Nanobody design against a thiamine biosynthesis lipoprotein

This site on a thiamine biosynthesis lipoprotein from Streptosporangiaceae mixes exposed strand backbone and small hydrophobic patches with many charged side chains, mostly arginines. A binder has to cover the nonpolar patches while finding partners for the polar groups it buries. All structures and outcomes here come from a computational model and are likely but untested.

Target: MAFPRFPGTTRVGRVLGLPLVVEARTALPARELGPLLNDAFRWLRRMEDAPDARLGEVLERLSRGLSTAGVVDHRVDAGNAVRVRGSARPGERWRIGVRDPRTGAVRKMLFAHDLAVATAGGLSSVESVTVVGPDLAAAEAHAGEIAAMPLLPARRYAARLGAEGPYQVLLVDAERRAVSTPGLARYAPTAWARRMAG

Starting nanobody: QVQLVESGGGLVQAGGSLRLSCAASGSDFTINLMGWYRQAPGKQRELVAVIANDGSTVYADSVEGRSTISSDNAKNTVYLQLSSLKPEDTAVYYCNARVSYPRGSGSYDNYWGQGTQVTVSS

Predicted complex (target, then binder):
Amino acid sequence: MAFPRFPGTTRVGRVLGLPLVVEARTALPARELGPLLNDAFRWLRRMEDAPDARLGEVLERLSRGLSTAGVVDHRVDAGNAVRVRGSARPGERWRIGVRDPRTGAVRKMLFAHDLAVATAGGLSSVESVTVVGPDLAAAEAHAGEIAAMPLLPARRYAARLGAEGPYQVLLVDAERRAVSTPGLARYAPTAWARRMAG
Amino acid sequence: QVQLVESGGGLVQAGGSLRLSCAASGSDFTINLMGWYRQAPGKQRELVAVIANDGSTVYADSVEGRSTISSDNAKNTVYLQLSSLKPEDTAVYYCNARVSYPRGSGSYDNYWGQGTQVTVSS
Repeated sequence: MAFPRFPGTTRVGRVLGLPLVVEARTALPARELGPLLNDAFRWLRRMEDAPDARLGEVLERLSRGLSTAGVVDHRVDAGNAVRVRGSARPGERWRIGVRDPRTGAVRKMLFAHDLAVATAGGLSSVESVTVVGPDLAAAEAHAGEIAAMPLLPARRYAARLGAEGPYQVLLVDAERRAVSTPGLARYAPTAWARRMAG
Repeated sequence: QVQLVESGGGLVQAGGSLRLSCAASGSDFTINLMGWYRQAPGKQRELVAVIANDGSTVYADSVEGRSTISSDNAKNTVYLQLSSLKPEDTAVYYCNARVSYPRGSGSYDNYWGQGTQVTVSS
């Protein structure tokens, strides 16, 4: 039995062999949304035959395609790669959990209307690195580069990235110490807004 | 607040079957996604099977063809039927649910159960 439209529709499937969760918030009726999501997942299956398909690029195209088709409020989540657009509810940012790659537990919660979030880790003395910003393919590339570096170069790269542009970084070393770039704070909860709403 | 309670674990001989259950309880919530993960000693937690509120499912490759996830939405419960069990299936199985609060504040939360042990003897 299908759940009621509110709180929206959730579809699961695969992308490049990985589990994918798509959360849609839309006024489209189920009879229009269902076929749209079927088409999107059919397209994803074709991408498995593309020899150079990269997860961040595929998910970015999926997200853009959903918006073009009228599903402007959505979250696509393949674990270490997440893309959100629009609102989770009217006036409400999407919640994106930054996960510990070893345990799957949420290390930090980010809030945004439009954000790409990519996590890499376990490639070197960098336990995990999460890069957030406007494009998932770029965030993924940055995360992969940082995760492959020794710790000190990784910290320098992260600091430069956070200072120069729209990407921000959370880096966790092998001793589980976390360092974030200052701009990451823009995705923190709005504590004062919640207290005033009461 | 949502609580998840797993049941149905235990000791089974290789080749046997088990049915795991996970019931979600709480006030004023709906379920977006629910399912099962497992963690063997010394290994990372891995997805086993999940079912979404539109009825779609995903299975890990390691259990595809010998597992079935299903839901009883009236009871806020999911079931995982595992058959042809192997010693490699030995793990703690954790229920996971992503829920929404249609009349409350906030969008949704992600909940985990305490886990149920499955041991498959040779």

Both chains are numbered sequentially, without an antibody numbering scheme. At the start, the binder's CDR2 lies along the target strand from Thr9 to Arg14, while CDR3 reaches target Arg89, Glu92 and Arg95. Every swap is in the binder, and each variant is compared with the template, the best design up to that point.

Leu33Pro/Ser100Thr, in CDR1 and CDR3, is predicted to destabilize the complex greatly. Pro33 keeps leucine's contacts with target Val12 and Val21 and adds Thr10, but Thr100 loses serine's packing against target Pro7. The binder shifts, and its Asn53 loses hydrogen bonds to the target backbone. Proline's constrained backbone or threonine's extra methyl could be responsible.

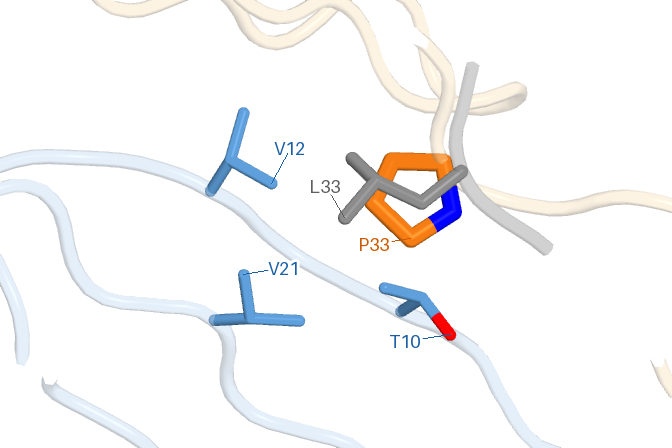
Leu33Pro near target Thr10, Val12 and Val21, with the old side chain gray, the new one orange and target residues blue. Throughout, dashed lines are the polar contacts of just the one model drawn; a bond that most other predictions lack is treated as absent in the text.

Ala52Ile/Ser105Thr, in CDR2 and CDR3, is predicted to be strongly destabilizing, and the model cannot place the binder reliably. Ala52 sits against target Thr10, Arg11 and Val12, whereas Ser105 only grazes target Arg89. A branched side chain may not fit at 52, although the two swaps cannot be separated.

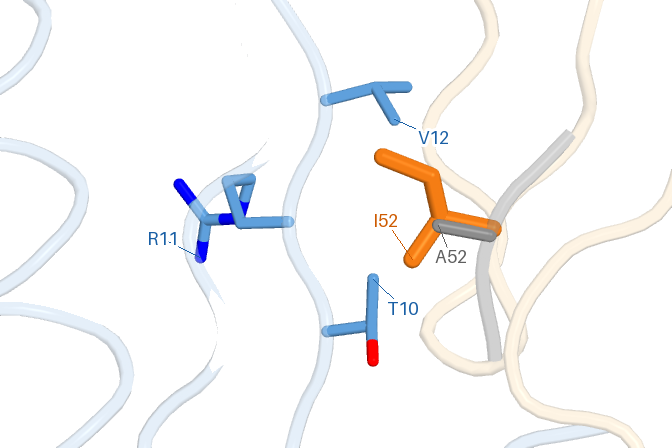
Ala52Ile laid onto the template's pose, with target Thr10, Arg11 and Val12.

Thr30Ser, in CDR1, is predicted to stabilize the complex and is carried forward. Threonine brushes target Pro7, and serine brushes target Phe6 just as lightly. In CDR3, Ser105 and Gly106 gain hydrogen bonds to target Glu92, while three other hydrogen bonds disappear. Removing the methyl may let the loops settle differently, but the local contacts do not explain the gain.

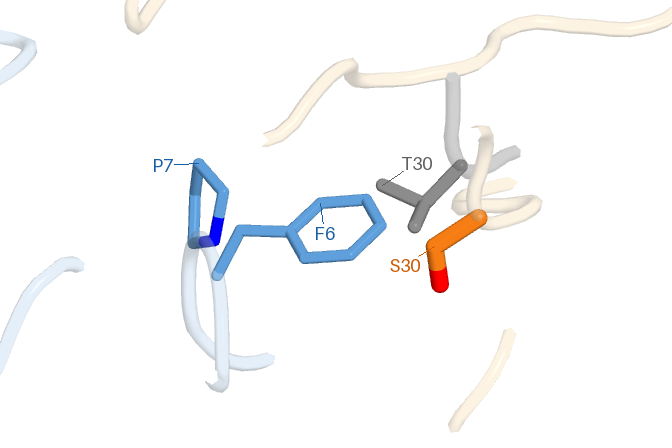
Thr30Ser beside target Phe6 and Pro7.

With Ser56Arg/Ser107Lys, in CDR2 and CDR3, the complex is predicted to be far less stable, and no dependable arrangement emerges. In the template, Ser56 hydrogen-bonds to the backbone of target Val12, and Ser107 to that of target Arg95. Two long cations probably suit this arginine-rich surface poorly, though either could account for the result.

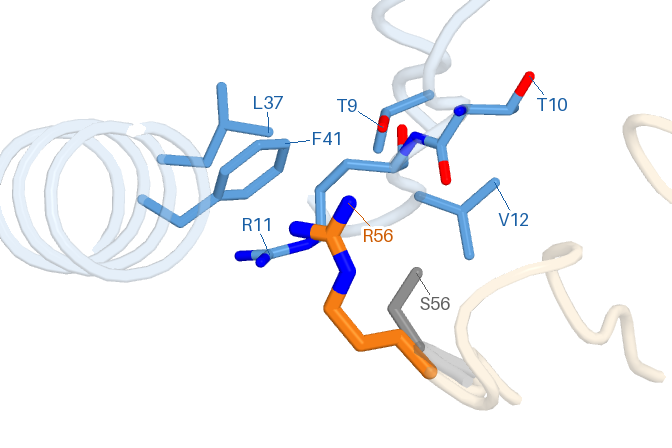
Ser56Arg laid onto the template's pose, with target residues including Thr9, Thr10, Arg11 and Val12.

Ser100Asn, in CDR3, brings a large predicted destabilization. Serine packs against target Phe6 and Pro7, but asparagine keeps only Phe6. The hydrogen bonds from binder Asn32 to target Thr10 and from binder Ser105 to target Glu92 also go. The space seems to suit a small side chain.

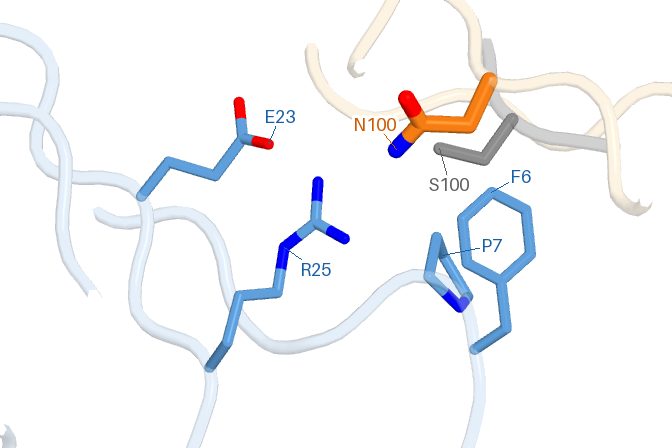
Ser100Asn with target Phe6, Pro7, Glu23 and Arg25.

Phe29Ile, in CDR1, is predicted to destabilize the complex severely. Neither residue has a lasting contact with the target. Some packing appears elsewhere and binder Ser105 lets go of target Glu92, which hardly explains so large an effect. Phenylalanine here commonly anchors CDR1 in the nanobody core, so the cause may be internal.

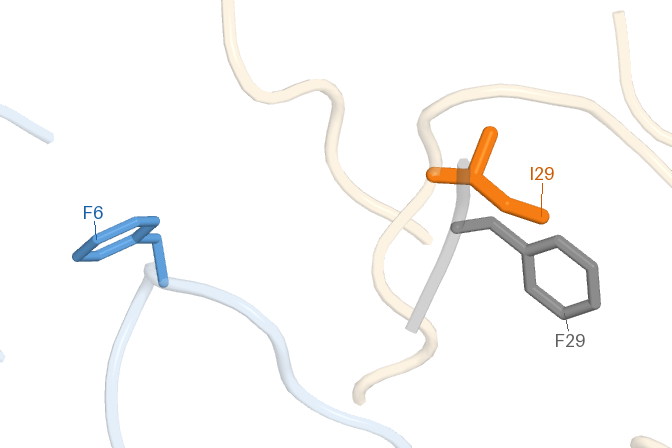
Phe29Ile with target Phe6.

The CDR2 swap Asn53Asp is predicted to leave the complex much less stable. Asparagine hydrogen-bonds to the backbone of target Gly8 and Thr10 and packs on Thr10. Aspartate keeps the Thr10 bond and finds target Thr9, but loses Gly8, while binder Asn32 and Leu33 each lose a contact. A carboxylate cannot donate to a backbone carbonyl as an amide can, which may be why this similarly shaped residue fares poorly.

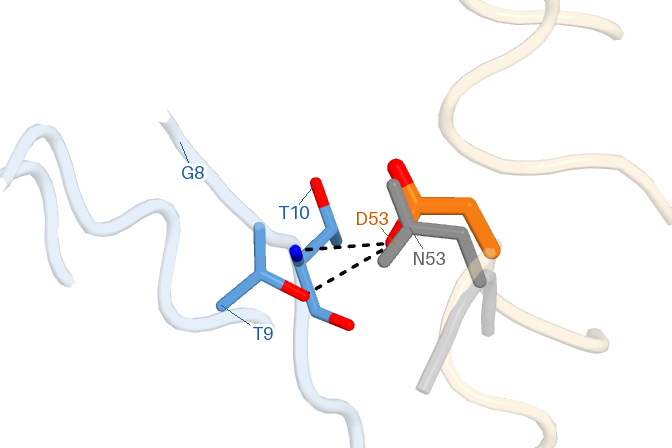
Asn53Asp with target Gly8, Thr9 and Thr10.

Pro102Met, in CDR3, leaves predicted stability about the same, so the template stays. Methionine packs on target Phe6 as proline does, but the backbone hydrogen bond to target Arg89 is lost, along with the one from binder Ser105 to target Glu92. Neither bond appears essential.

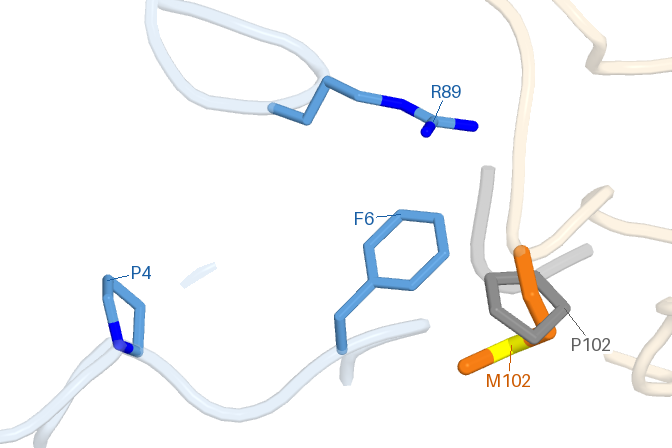
Pro102Met with target Pro4, Phe6 and Arg89.

Ala52Thr/Gly106Met, in CDR2 and CDR3, is predicted to destabilize the complex sharply, leaving the binder's position uncertain. Threonine again puts a branch where alanine meets target Thr10 to Val12. Methionine replaces a glycine whose backbone bonds to target Arg25 and Glu92, possibly in a conformation that other residues resist. Either swap could be the cause.

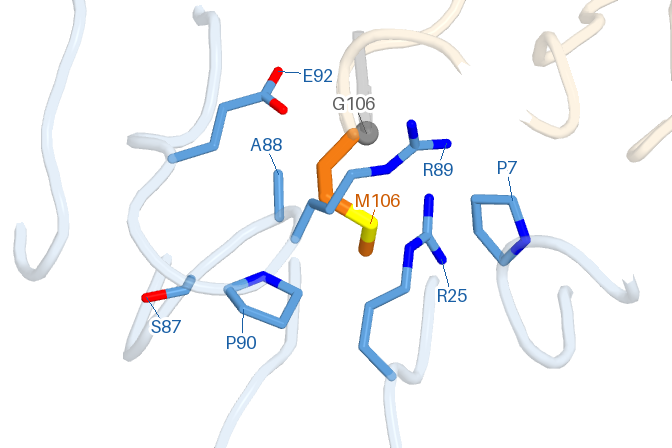
Gly106Met laid onto the template's pose, with target residues including Arg25, Arg89 and Glu92.

Pro102Ile makes no appreciable difference to predicted stability and is not kept. Isoleucine retains the backbone bond to target Arg89 and packs on target Phe3 instead of Phe6, while binder Ser105 again releases target Glu92. This part of CDR3 seems able to trade one aromatic neighbor for another.

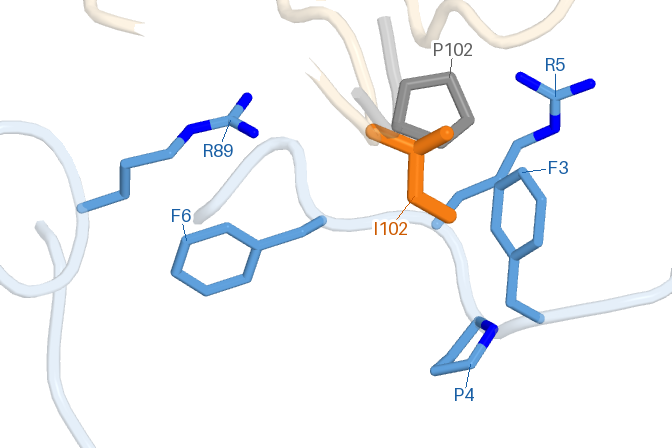
Pro102Ile with target Phe3, Pro4, Arg5, Phe6 and Arg89.

Tyr108Gln, in CDR3, is predicted to stabilize the complex and joins Ser30 in the template. Tyrosine packs on target Glu23 and makes a backbone hydrogen bond to target Arg95. Glutamine hydrogen-bonds to target Arg75 and Glu92 and to the backbone of Arg93 and Arg95, and packs on Ala88, Trp94 and Arg95. Binder Asn53 and Asn73 gain packing, while Asn32 and Gly106 each lose a hydrogen bond. A slimmer, flexible side chain may fit here more easily than the ring.

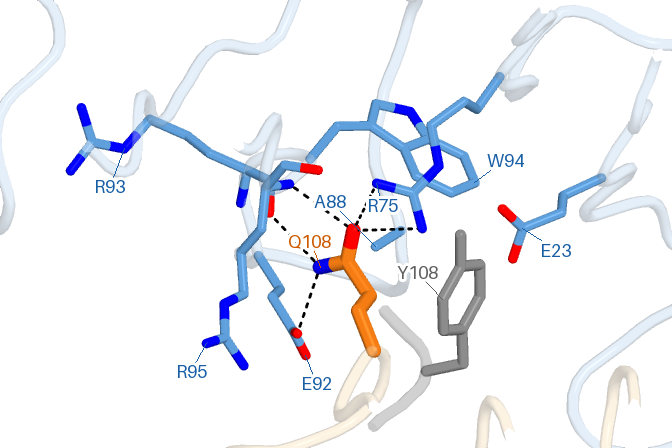
Tyr108Gln with target residues including Glu23, Arg75, Glu92, Trp94 and Arg95.

For Ser100Leu, the prediction is a large destabilization. Serine packs on target Pro7, whereas leucine meets target Phe6. The binder moves, and its Asn53 and Asn73 come away from target Phe3. Polar and nonpolar replacements have both fared badly at this CDR3 position, which points to size as the limit.

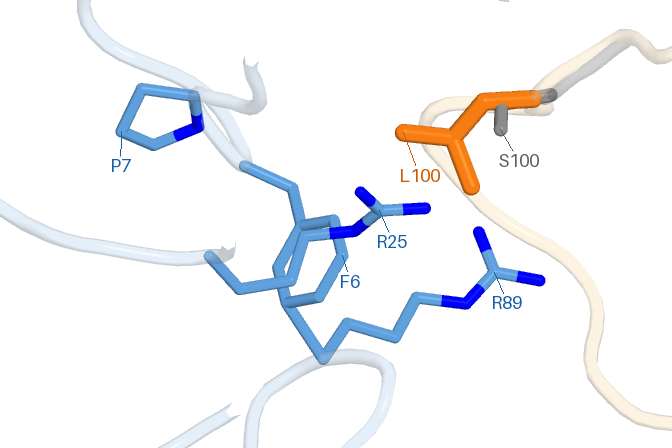
Ser100Leu with target Phe6, Pro7, Arg25 and Arg89.

Ser30Tyr/Ser107Asp, in CDR1 and CDR3, has little net effect on predicted stability, and both serines stay. Tyr30 packs on target Pro7, where serine only skims Phe6. Asp107 exchanges serine's contacts with target Arg89 and Glu92 for a backbone bond to target Arg95. The swaps may each be harmless or may offset one another.

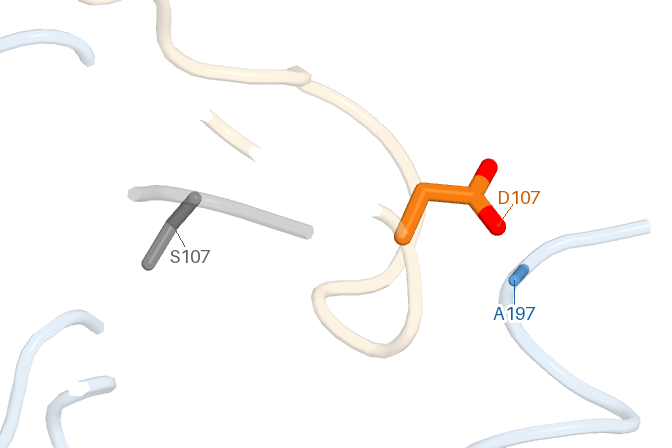
Ser107Asp with the old binder laid onto the new pose, and target Ala197.

Ile31Thr/Gln108Leu, in CDR1 and CDR3, is predicted to stabilize the complex and becomes the template. Ile31 lightly touches target Phe3, while Thr31 makes no persistent contact. Leu108 gives up glutamine's polar network, packing on target Glu23 and making a backbone bond to target Arg95, much as tyrosine did. Binder Asn32 gains hydrogen bonds to target Gly8 and Thr10, and Gly106 gains one to target Arg25, although Asn53 loses packing. Neither swap can take the credit alone, but glutamine's side-chain bonds appear dispensable.

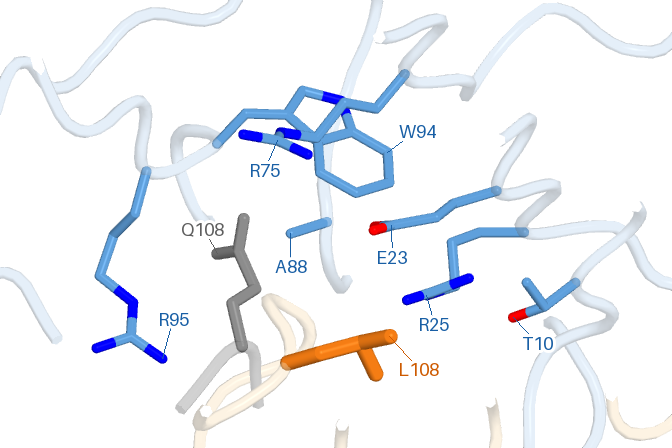
Gln108Leu with target residues including Glu23, Arg25, Arg75, Trp94 and Arg95.

Asp54Trp/Ser107Asp, in CDR2 and CDR3, is predicted to be heavily destabilizing, with no credible placement of the binder. Tryptophan removes the salt bridge from Asp54 to target Arg11 and adds bulk, while Asp107 replaces a serine bonded to target Arg95. Asp107 was tolerated alongside Tyr30, so position 54 is the likelier cause, though that earlier template was different.

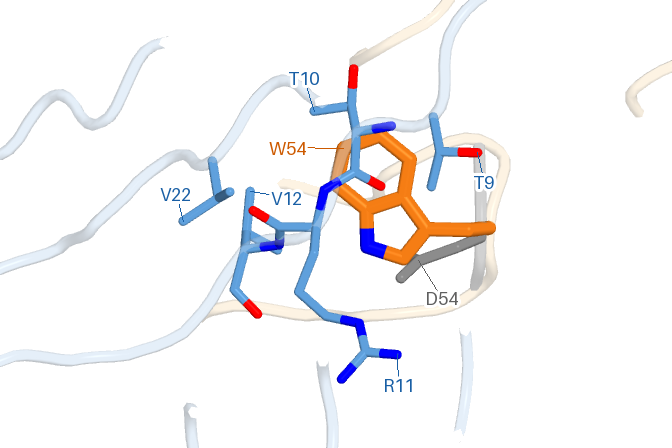
Asp54Trp laid onto the template's pose, with target residues including Thr10, Arg11 and Val12.

With Pro102Arg, predicted stability is essentially unchanged, and proline stays. Arginine preserves both the packing on target Phe6 and the backbone bond to target Arg89. Binder Tyr101 gains a backbone bond to Arg89 too, and binder Arg98 no longer sits close to the like charge of target Arg75. Side-chain identity seems to matter little at this CDR3 position.

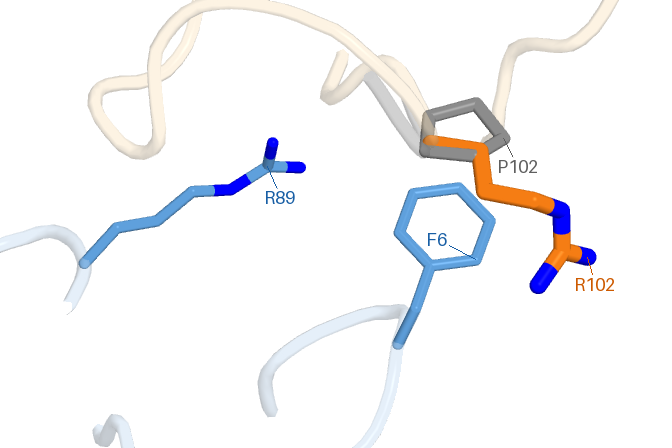
Pro102Arg with target Phe6 and Arg89.

The best design overall is Thr30Ser/Ile31Thr/Tyr108Leu. It is predicted to form a far more stable complex than the starting nanobody, and the model is confident in its interface.

Final nanobody: QVQLVESGGGLVQAGGSLRLSCAASGSDFSTNLMGWYRQAPGKQRELVAVIANDGSTVYADSVEGRSTISSDNAKNTVYLQLSSLKPEDTAVYYCNARVSYPRGSGSLDNYWGQGTQVTVSS

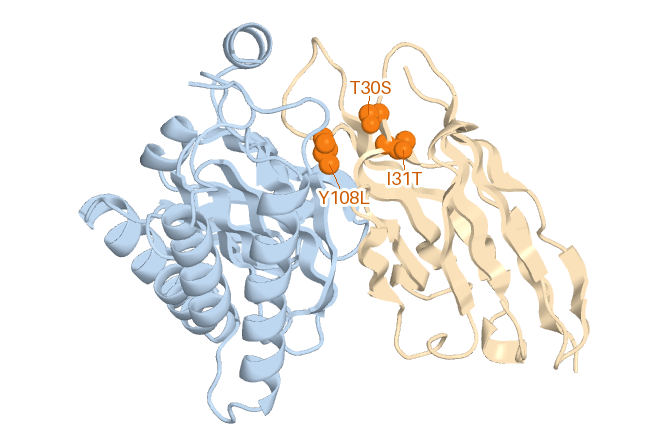
The final complex, with the target pale blue, the binder pale orange and the side chains that differ from the start as orange spheres.

Along the target stretch from Gly8 to Arg14, the predictions favor a close fit and matched hydrogen bonding. Binder Asn32 and Asn53 offer amides to target Gly8 and Thr10, Ala52 and Ser56 lie compactly against the strand, and Asp54 and Asp61 pair with target Arg11 and Arg14. Binder Leu33, Leu47, Val50 and Val58 cover the hydrophobic patch of target Val12, Pro19 and Val21, though their individual contributions are untested.

In CDR3, the favored design uses backbone bonds to target Arg25, Arg89, Glu92 and Arg95, and a salt bridge from binder Asp109 to Arg95. Glutamine is preferred to tyrosine at binder position 108, and leucine does better still in combination with Thr31. Serine is preferred to threonine at 30, while 102 accepts varied side chains. The predictions argue against enlarging Ser100, putting an acid at 53, or replacing Phe29 with isoleucine. On the weaker evidence of paired swaps, they also disfavor proline at 33, branching at 52, tryptophan at 54, bulk at 106 and long cations at 56 and 107.